# Design review: a minibinder against a haloacid dehalogenase superfamily protein

The target is a gammaproteobacterial member of the haloacid dehalogenase superfamily, subfamily IA, variant 3 (third motif DD or ED).

Target sequence: MRIDAVIFDHDGTLVDSEGIHFSIWQELLAQQGINFHREEYLNHHCGVPSKRNAELIVERHKLNTSSQQLLTNKQQKLDAWLHDHTFPLLPLAREALQECRKAQLKIGLATGAGRNEALRTVEGHNLAQYFDTLVTKDDVKNSKPAPETYLLAARHLAVEPEHCIAIEDSSTGVASAKAAGMQCITVKYELAKNQDLSSADYHCNDLLQAVDKALTLVNQGSENL

Starting binder: MRLTRAEIRARYIARSLEAYRIYQEAIRRADDPNDPRVRDAIYEAYDANLDRAFEQYEEELER

Modelled complex:
Amino acid sequence: MRIDAVIFDHDGTLVDSEGIHFSIWQELLAQQGINFHREEYLNHHCGVPSKRNAELIVERHKLNTSSQQLLTNKQQKLDAWLHDHTFPLLPLAREALQECRKAQLKIGLATGAGRNEALRTVEGHNLAQYFDTLVTKDDVKNSKPAPETYLLAARHLAVEPEHCIAIEDSSTGVASAKAAGMQCITVKYELAKNQDLSSADYHCNDLLQAVDKALTLVNQGSENL
Amino acid sequence: MRLTRAEIRARYIARSLEAYRIYQEAIRRADDPNDPRVRDAIYEAYDANLDRAFEQYEEELER
């Protein structure tokens, strides 16, 4: 089986974004008189799309605002923060992209995050040169765990899904990549993020190991020809 | 003895992972890690540590 592309997830894979998301939810809930604890976030909201999180938060805390209004307020605060900041890169993210480029692999981003978040990361860290396509929640009707972001990325790259490797950190992302027909390699930087990653094909400790594994699979495909 | 390119890469990887460990510990120890001033200072220190690790890597490759 020939491998021609690597498609990266964004949150928890390229960047450490969950701290900012949590702090914004906490601020918004404090305005409603709710003390939003980090344990609740880690157990129920980490890695979950903001729209679904807004629904869960309104329901659990019986807020007087609609989930739609809460989501709008959350997005406004996130956009304001991103105006002057970027999410911190996870370790070895730049190096992993460089290794894919050196191997002449096509490189995509497939994320449940919004376009502003993805663009801020790619442009703010000078990574635009590595990506042949960026697919965000704004490009699809159904976000992860639906396969649509990965399938669209593969289509933009002109690569069959079976010839793509996805790199992910979450059970939702693994489900999406596998539903797209891709091999999936996981990375786990945050140990407190207790995710069931057992459906992935491979498990690595960092992005460079994940790319090294992907390159091994490229070479095995070539040798079999 | 001069370091091999593989040893130089391993040192760079170790420094990058250590920078991340320091960053995580700073978040854990902060009284209010969600205070924008505290959070942004921790992020800035992390970015500086990553930049230093990369600079050392480039220097070691040139020796």

All structures and binding outcomes here are computed predictions, with no affinity measurements behind them.

## 1. Positions 9 and 23

The first candidate mutates binder arginine 9 to phenylalanine and tyrosine 23 to lysine. Arg9 lies against target Leu208 and forms a salt bridge with Asp212, while Tyr23 hydrogen-bonds to target Asp16. Predicted affinity falls sharply, and the starting binder remains the working design. No reliable complex emerges; losing either aspartate interaction could be responsible.

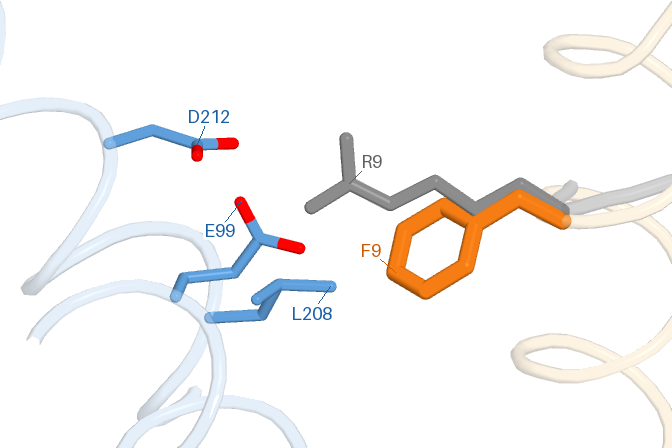
Arginine 9 to phenylalanine, overlaid on the earlier pose, with the old side chain gray, the new one orange, and target Glu99, Leu208 and Asp212 blue. In every panel, a dashed line is a polar contact in that particular model; the text goes by what most predictions agree on, which may be fewer bonds.

## 2. Positions 17 and 20

In the binder's first helix, leucine 17 goes to aspartate and tyrosine 20 to glutamine. Both original residues touch target Pro91, and the tyrosine also covers Leu90 and Tyr189. The pair is predicted to be strongly deleterious. The binder's placement becomes uncertain, perhaps because polar groups cover this largely nonpolar patch poorly.

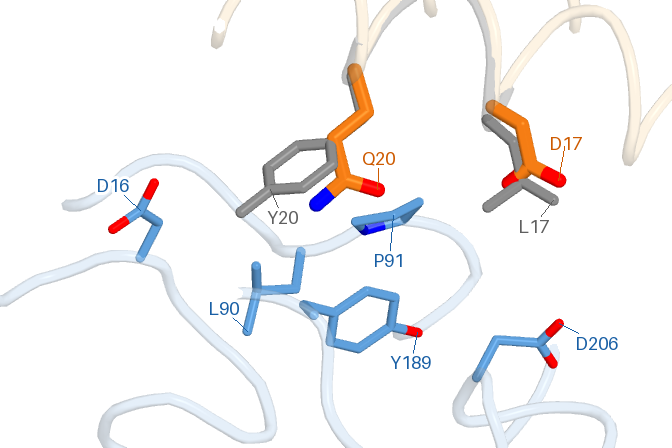
Leucine 17 to aspartate and tyrosine 20 to glutamine, overlaid near target Leu90, Pro91 and Tyr189.

## 3. Positions 9 and 20

Mutating arginine 9 to leucine and tyrosine 20 to serine replaces the partner of target Asp212 and the ring over target Pro91. This candidate is predicted to bind more weakly. Its contacts cannot be assigned, but leucine cannot form a salt bridge and serine offers little packing surface.

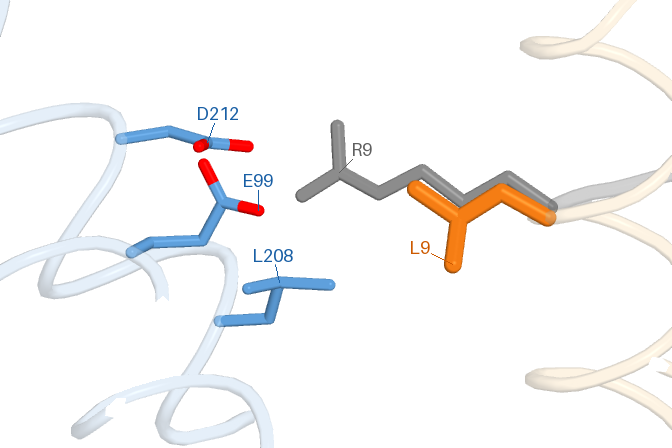
Arginine 9 to leucine, overlaid near target Leu208 and Asp212.

## 4. Position 17

A single mutation, leucine 17 to asparagine, alters the side chain resting on target Pro91. It is predicted to diminish binding greatly. With no dependable pose to inspect, the tentative inference is that the starting binder relies on this nonpolar contact.

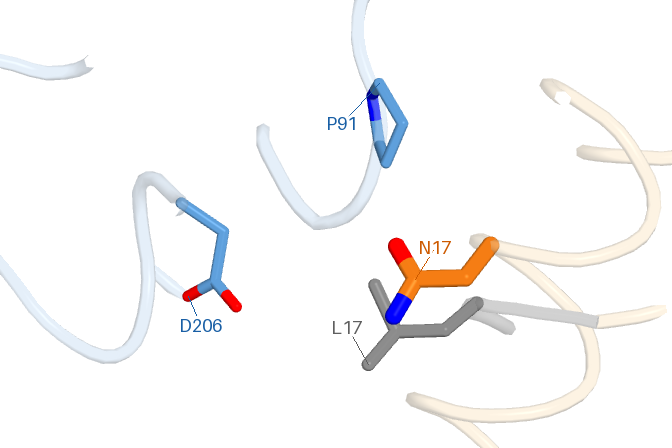
Leucine 17 to asparagine beside target Pro91 and Asp206.

## 5. Positions 9 and 43

This candidate changes arginine 9 to lysine, opposite target Asp212, and tyrosine 43 to tryptophan, where the second helix meets target Ile20, Trp81 and Pro88. Predicted affinity falls, and the binding mode is unresolved. Charge and aromatic character are preserved, so shape or reach may matter at one or both sites.

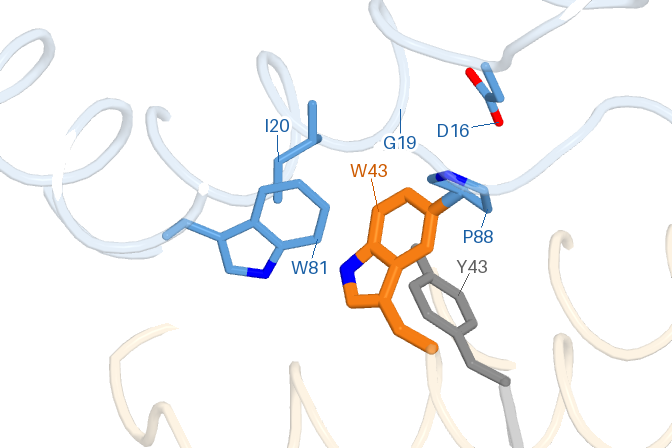
Tyrosine 43 to tryptophan among target Ile20, Trp81 and Pro88.

## 6. Positions 23 and 50

Tyrosine 23 to aspartate is paired with leucine 50 to tyrosine. Tyr23 bonds to target Asp16, whereas the binder's Leu50 only grazes target Leu89. The candidate is predicted to bind far more weakly and has no credible pose. Repulsion from Asp16 and added bulk at position 50 are both plausible causes.

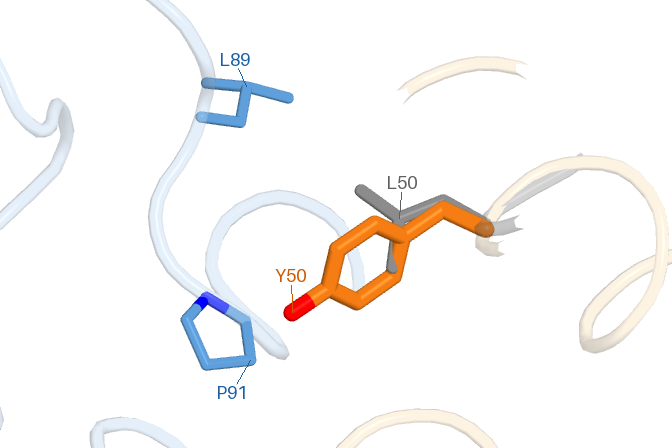
Leucine 50 to tyrosine, overlaid near target Leu89 and Pro91.

## 7. Position 50

Leucine 50 to phenylalanine changes only the second-helix residue that brushes target Leu89. Predicted affinity falls steeply. No trustworthy structure shows why, but the side chain stays hydrophobic, suggesting that a rigid ring fits poorly here.

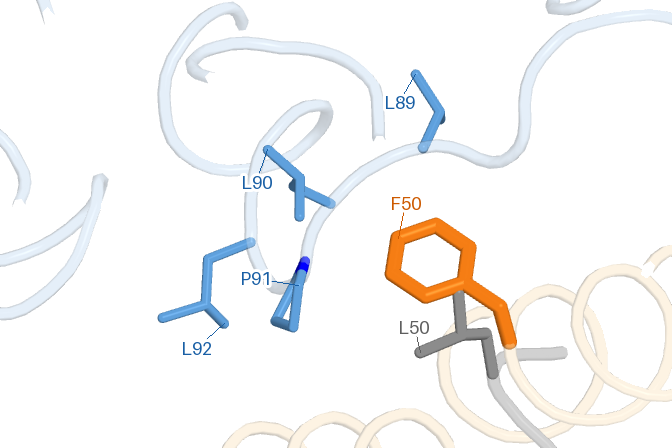
Leucine 50 to phenylalanine beside target Leu89, Leu90, Pro91 and Leu92.

## 8. Position 17

Leucine 17 to aspartate now appears alone, at the contact with target Pro91. It is predicted to be highly deleterious. The complex is poorly defined; lost packing and a negative charge near target Asp206 may both contribute.

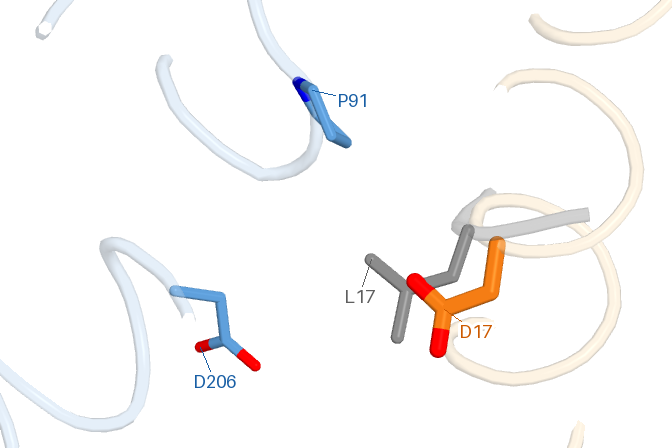
Leucine 17 to aspartate, overlaid near target Pro91 and Asp206.

## 9. Positions 17 and 20

The two side chains against target Pro91 change again, leucine 17 to aspartate and tyrosine 20 to glutamate. Much weaker binding is predicted, without a settled pose. Aspartate alone already produces a large predicted loss, so the glutamate's share is unknown.

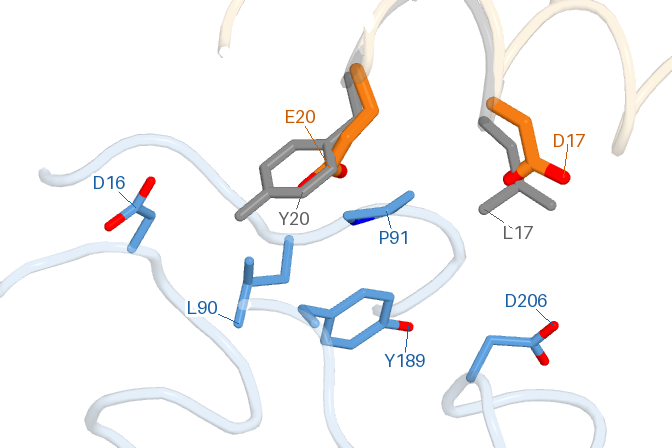
Leucine 17 to aspartate and tyrosine 20 to glutamate, overlaid near target Pro91, Tyr189 and Asp206.

## 10. Positions 23 and 39

Here tyrosine 23 to aspartate, opposite target Asp16, accompanies arginine 39 to isoleucine. The binder's Arg39 lies along target Ile20 and Trp81 and hydrogen-bonds to Ser23. Together they are predicted to diminish binding severely. The new contacts are uncertain, but aspartate could repel Asp16, and an isoleucine side chain cannot hydrogen-bond.

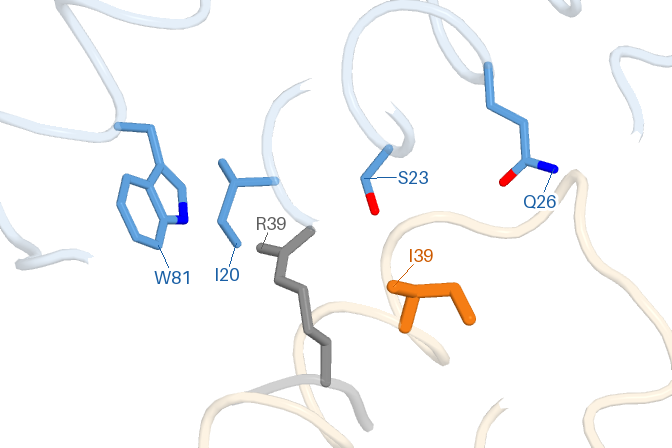
Arginine 39 to isoleucine near target Ile20, Ser23 and Trp81.

## 11. Positions 13 and 23

The mutations are isoleucine 13 to methionine and tyrosine 23 to leucine. Ile13 nestles against target Leu92 and Leu208, and Tyr23 engages target Asp16. Predicted affinity falls a long way, leaving no convincing arrangement. Leucine lacks the hydrogen-bonding hydroxyl, though flexible methionine could also pack less well.

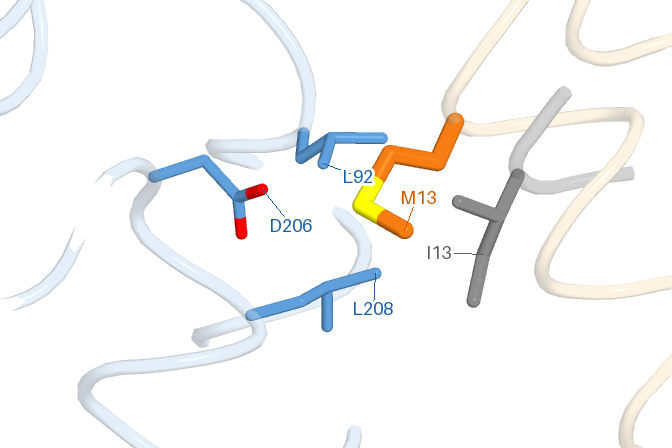
Isoleucine 13 to methionine beside target Leu92 and Leu208.

## 12. Position 39

Arginine 39 to glutamine alters the residue contacting target Ile20, Ser23 and Trp81. This candidate is predicted to bind more tightly and becomes the working design. Gln39 hydrogen-bonds to target Trp81, while binder Asp40 loses its packing against target His85. A shorter, neutral side chain that still makes hydrogen bonds may suit this partly nonpolar site better.

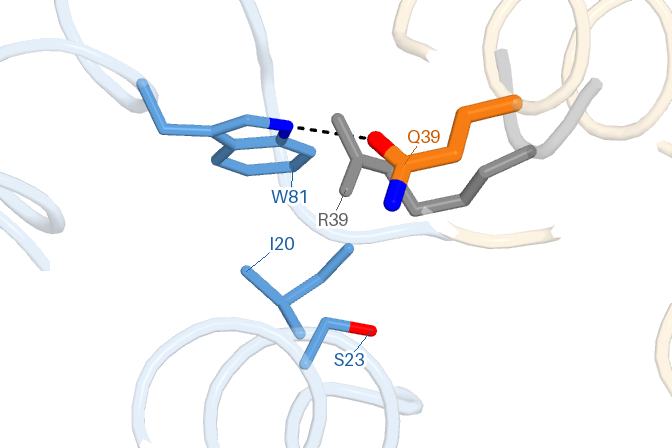
Arginine 39 to glutamine near target Ile20, Ser23 and Trp81.

## 13. Positions 24 and 57

Next come glutamine 24 to asparagine and tyrosine 57 to arginine. In the working design, the old residues only skim target Glu190 and Glu95, respectively. Predicted affinity rises, and both mutations are carried forward.

Binder Asn24 and Tyr20 now rest against target Glu190, and binder Tyr12 gains a hydrogen bond to target Glu95. Arg57 makes little contact, although its charge may complement the acidic surface nearby. Neither mutation can be credited separately.

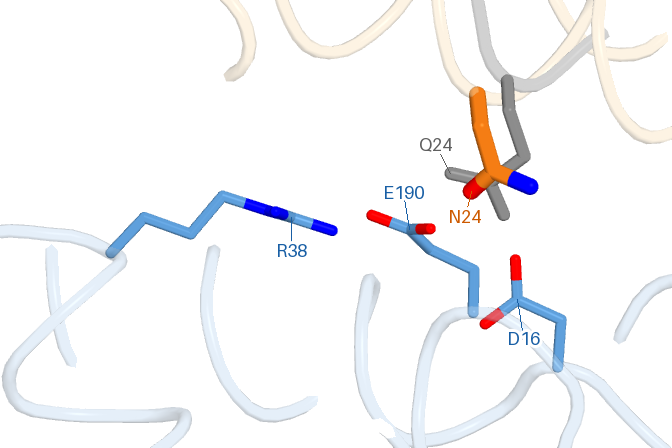
Glutamine 24 to asparagine near target Asp16, Arg38 and Glu190.

## 14. Positions 47 and 50

Aspartate 47 to methionine and leucine 50 to aspartate affect second-helix residues with no persistent target contact. The combination is predicted to be strongly deleterious and is dropped.

Met47 reaches target Pro88, and Asp50 brushes target Arg94. Binder Arg57 gains a salt bridge to target Glu95, but Tyr12 loses its hydrogen bond there, and binder Asn34 leaves target Ser23. A charge beside the target's nonpolar Leu89 may be costly.

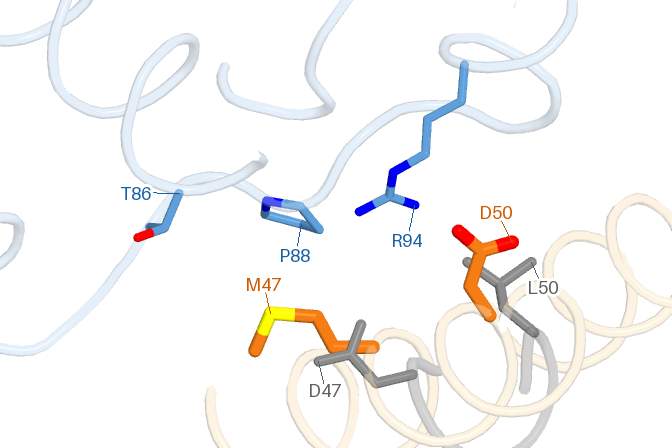
Aspartate 47 to methionine and leucine 50 to aspartate near target Pro88 and Arg94.

## 15. Positions 12 and 17

This candidate combines tyrosine 12 to asparagine with leucine 17 to asparagine. Tyr12 touches target Leu92 and hydrogen-bonds to Glu95; Leu17 sits on target Pro91. The pair is predicted to boost binding and joins the working design.

Asn12 keeps the Glu95 bond, while Asn17 scarcely reaches Pro91. Binder Tyr20 gains a hydrogen bond to the backbone of target Glu190, and binder Leu50 settles onto target Leu89, although binder Arg5 approaches the like-charged target Lys102. Asn17 alone is predicted to be very harmful in candidate 4, so context appears to matter: the smaller residue 12 or the earlier mutations may let the binder sit differently.

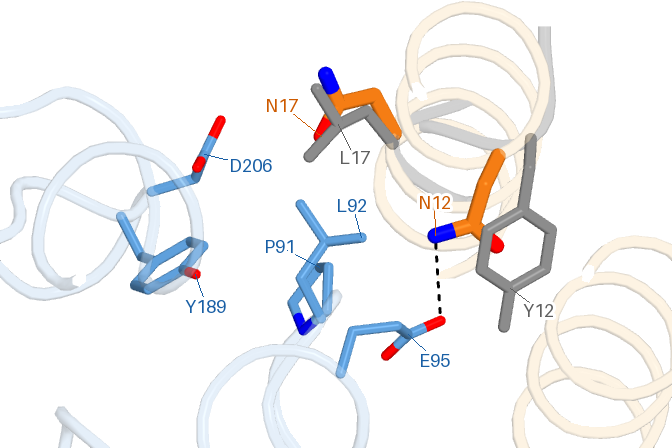
Tyrosine 12 to asparagine and leucine 17 to asparagine near target Pro91, Leu92 and Glu95.

## 16. Position 23

Tyrosine 23 to lysine replaces the ring that packs against and hydrogen-bonds to target Asp16. Predicted affinity falls far below that of the working design, and no reliable pose remains. An opposite charge apparently cannot substitute for the tyrosine's shape and hydroxyl.

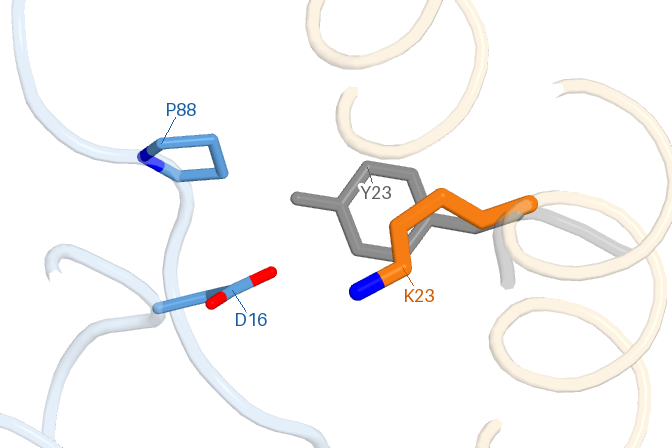
Tyrosine 23 to lysine, overlaid near target Asp16 and Pro88.

## 17. Positions 27 and 54

Isoleucine 27 to leucine comes with phenylalanine 54 to glutamate. Ile27 lightly touches target Arg38, while Phe54 lies across target Arg94, Glu95 and Gln98. The candidate is predicted to bind more weakly and is set aside.

Leu27 remains peripheral, but Glu54 sits near target Glu95, probably trading packing for repulsion. Binder Asp51 and Arg57 lose salt bridges to target Arg94 and Glu99, and binder Asp40 loses its hydrogen bond to target His85.

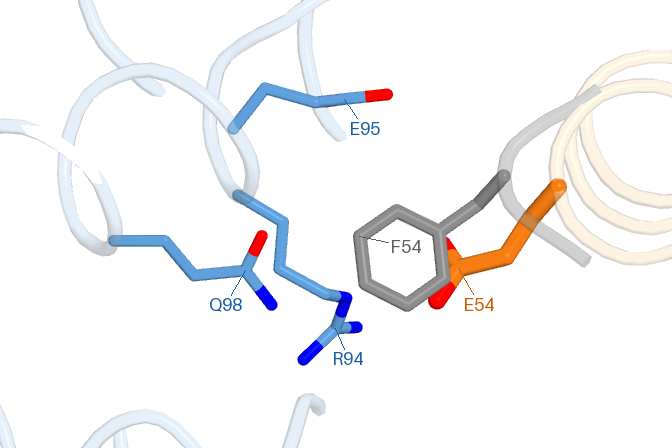
Phenylalanine 54 to glutamate beside target Arg94, Glu95 and Gln98.

## 18. Positions 47 and 51

Aspartate 47 to tyrosine is combined with aspartate 51 to glutamate. Asp47 just reaches target Pro88, and Asp51 forms a salt bridge with target Arg94. The mutations are predicted to diminish binding greatly, and neither is kept. The pose is too uncertain to explain this; crowding by the ring or a displaced salt bridge is possible.

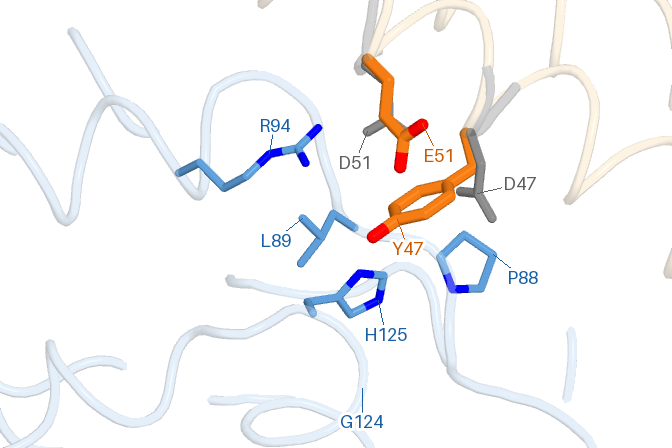
Aspartate 47 to tyrosine and aspartate 51 to glutamate, overlaid near target Pro88 and Arg94.

## The resulting design

Candidate 15 is best overall and is predicted to bind far more tightly than the starting binder. It carries Asn12, Asn17, Asn24, Gln39 and Arg57.

Final sequence: MRLTRAEIRARNIARSNEAYRIYNEAIRRADDPNDPRVQDAIYEAYDANLDRAFEQREEELER

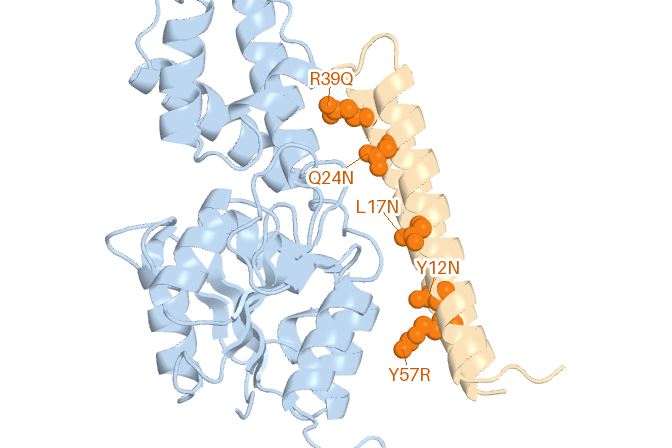
The final complex, with the target pale blue, the binder pale orange and mutated side chains as orange spheres.

## What the predictions favor

On the first helix, the predictions favor Tyr23 against target Asp16, and Tyr20 across target Leu90, Pro91, Tyr189 and Glu190. Hydrophobic Ile13 covers target Leu92 and Leu208, and Arg9 pairs with target Asp212. Short amides at 12 and 24 suit target Glu95 and Glu190. Of these positions, only 23 is tested alone.

On the second helix, they favor neutral, polar Gln39, which bonds to target Ser23 in the final model. Aromatic Tyr43 and Tyr46 meet target Pro88, aliphatic Leu50 meets target Leu89, and Phe54 covers the target helix around Glu95. Flanking that ring, Asp51 and Arg57 complement target Arg94 and Glu99.

The predictions argue against replacing Tyr23, putting a ring at 50 or placing aspartate at 17. Paired mutations also cast doubt on acidic residues at 20, 50 and 54. Asn17 is supported only together with Asn12 and the earlier retained mutations.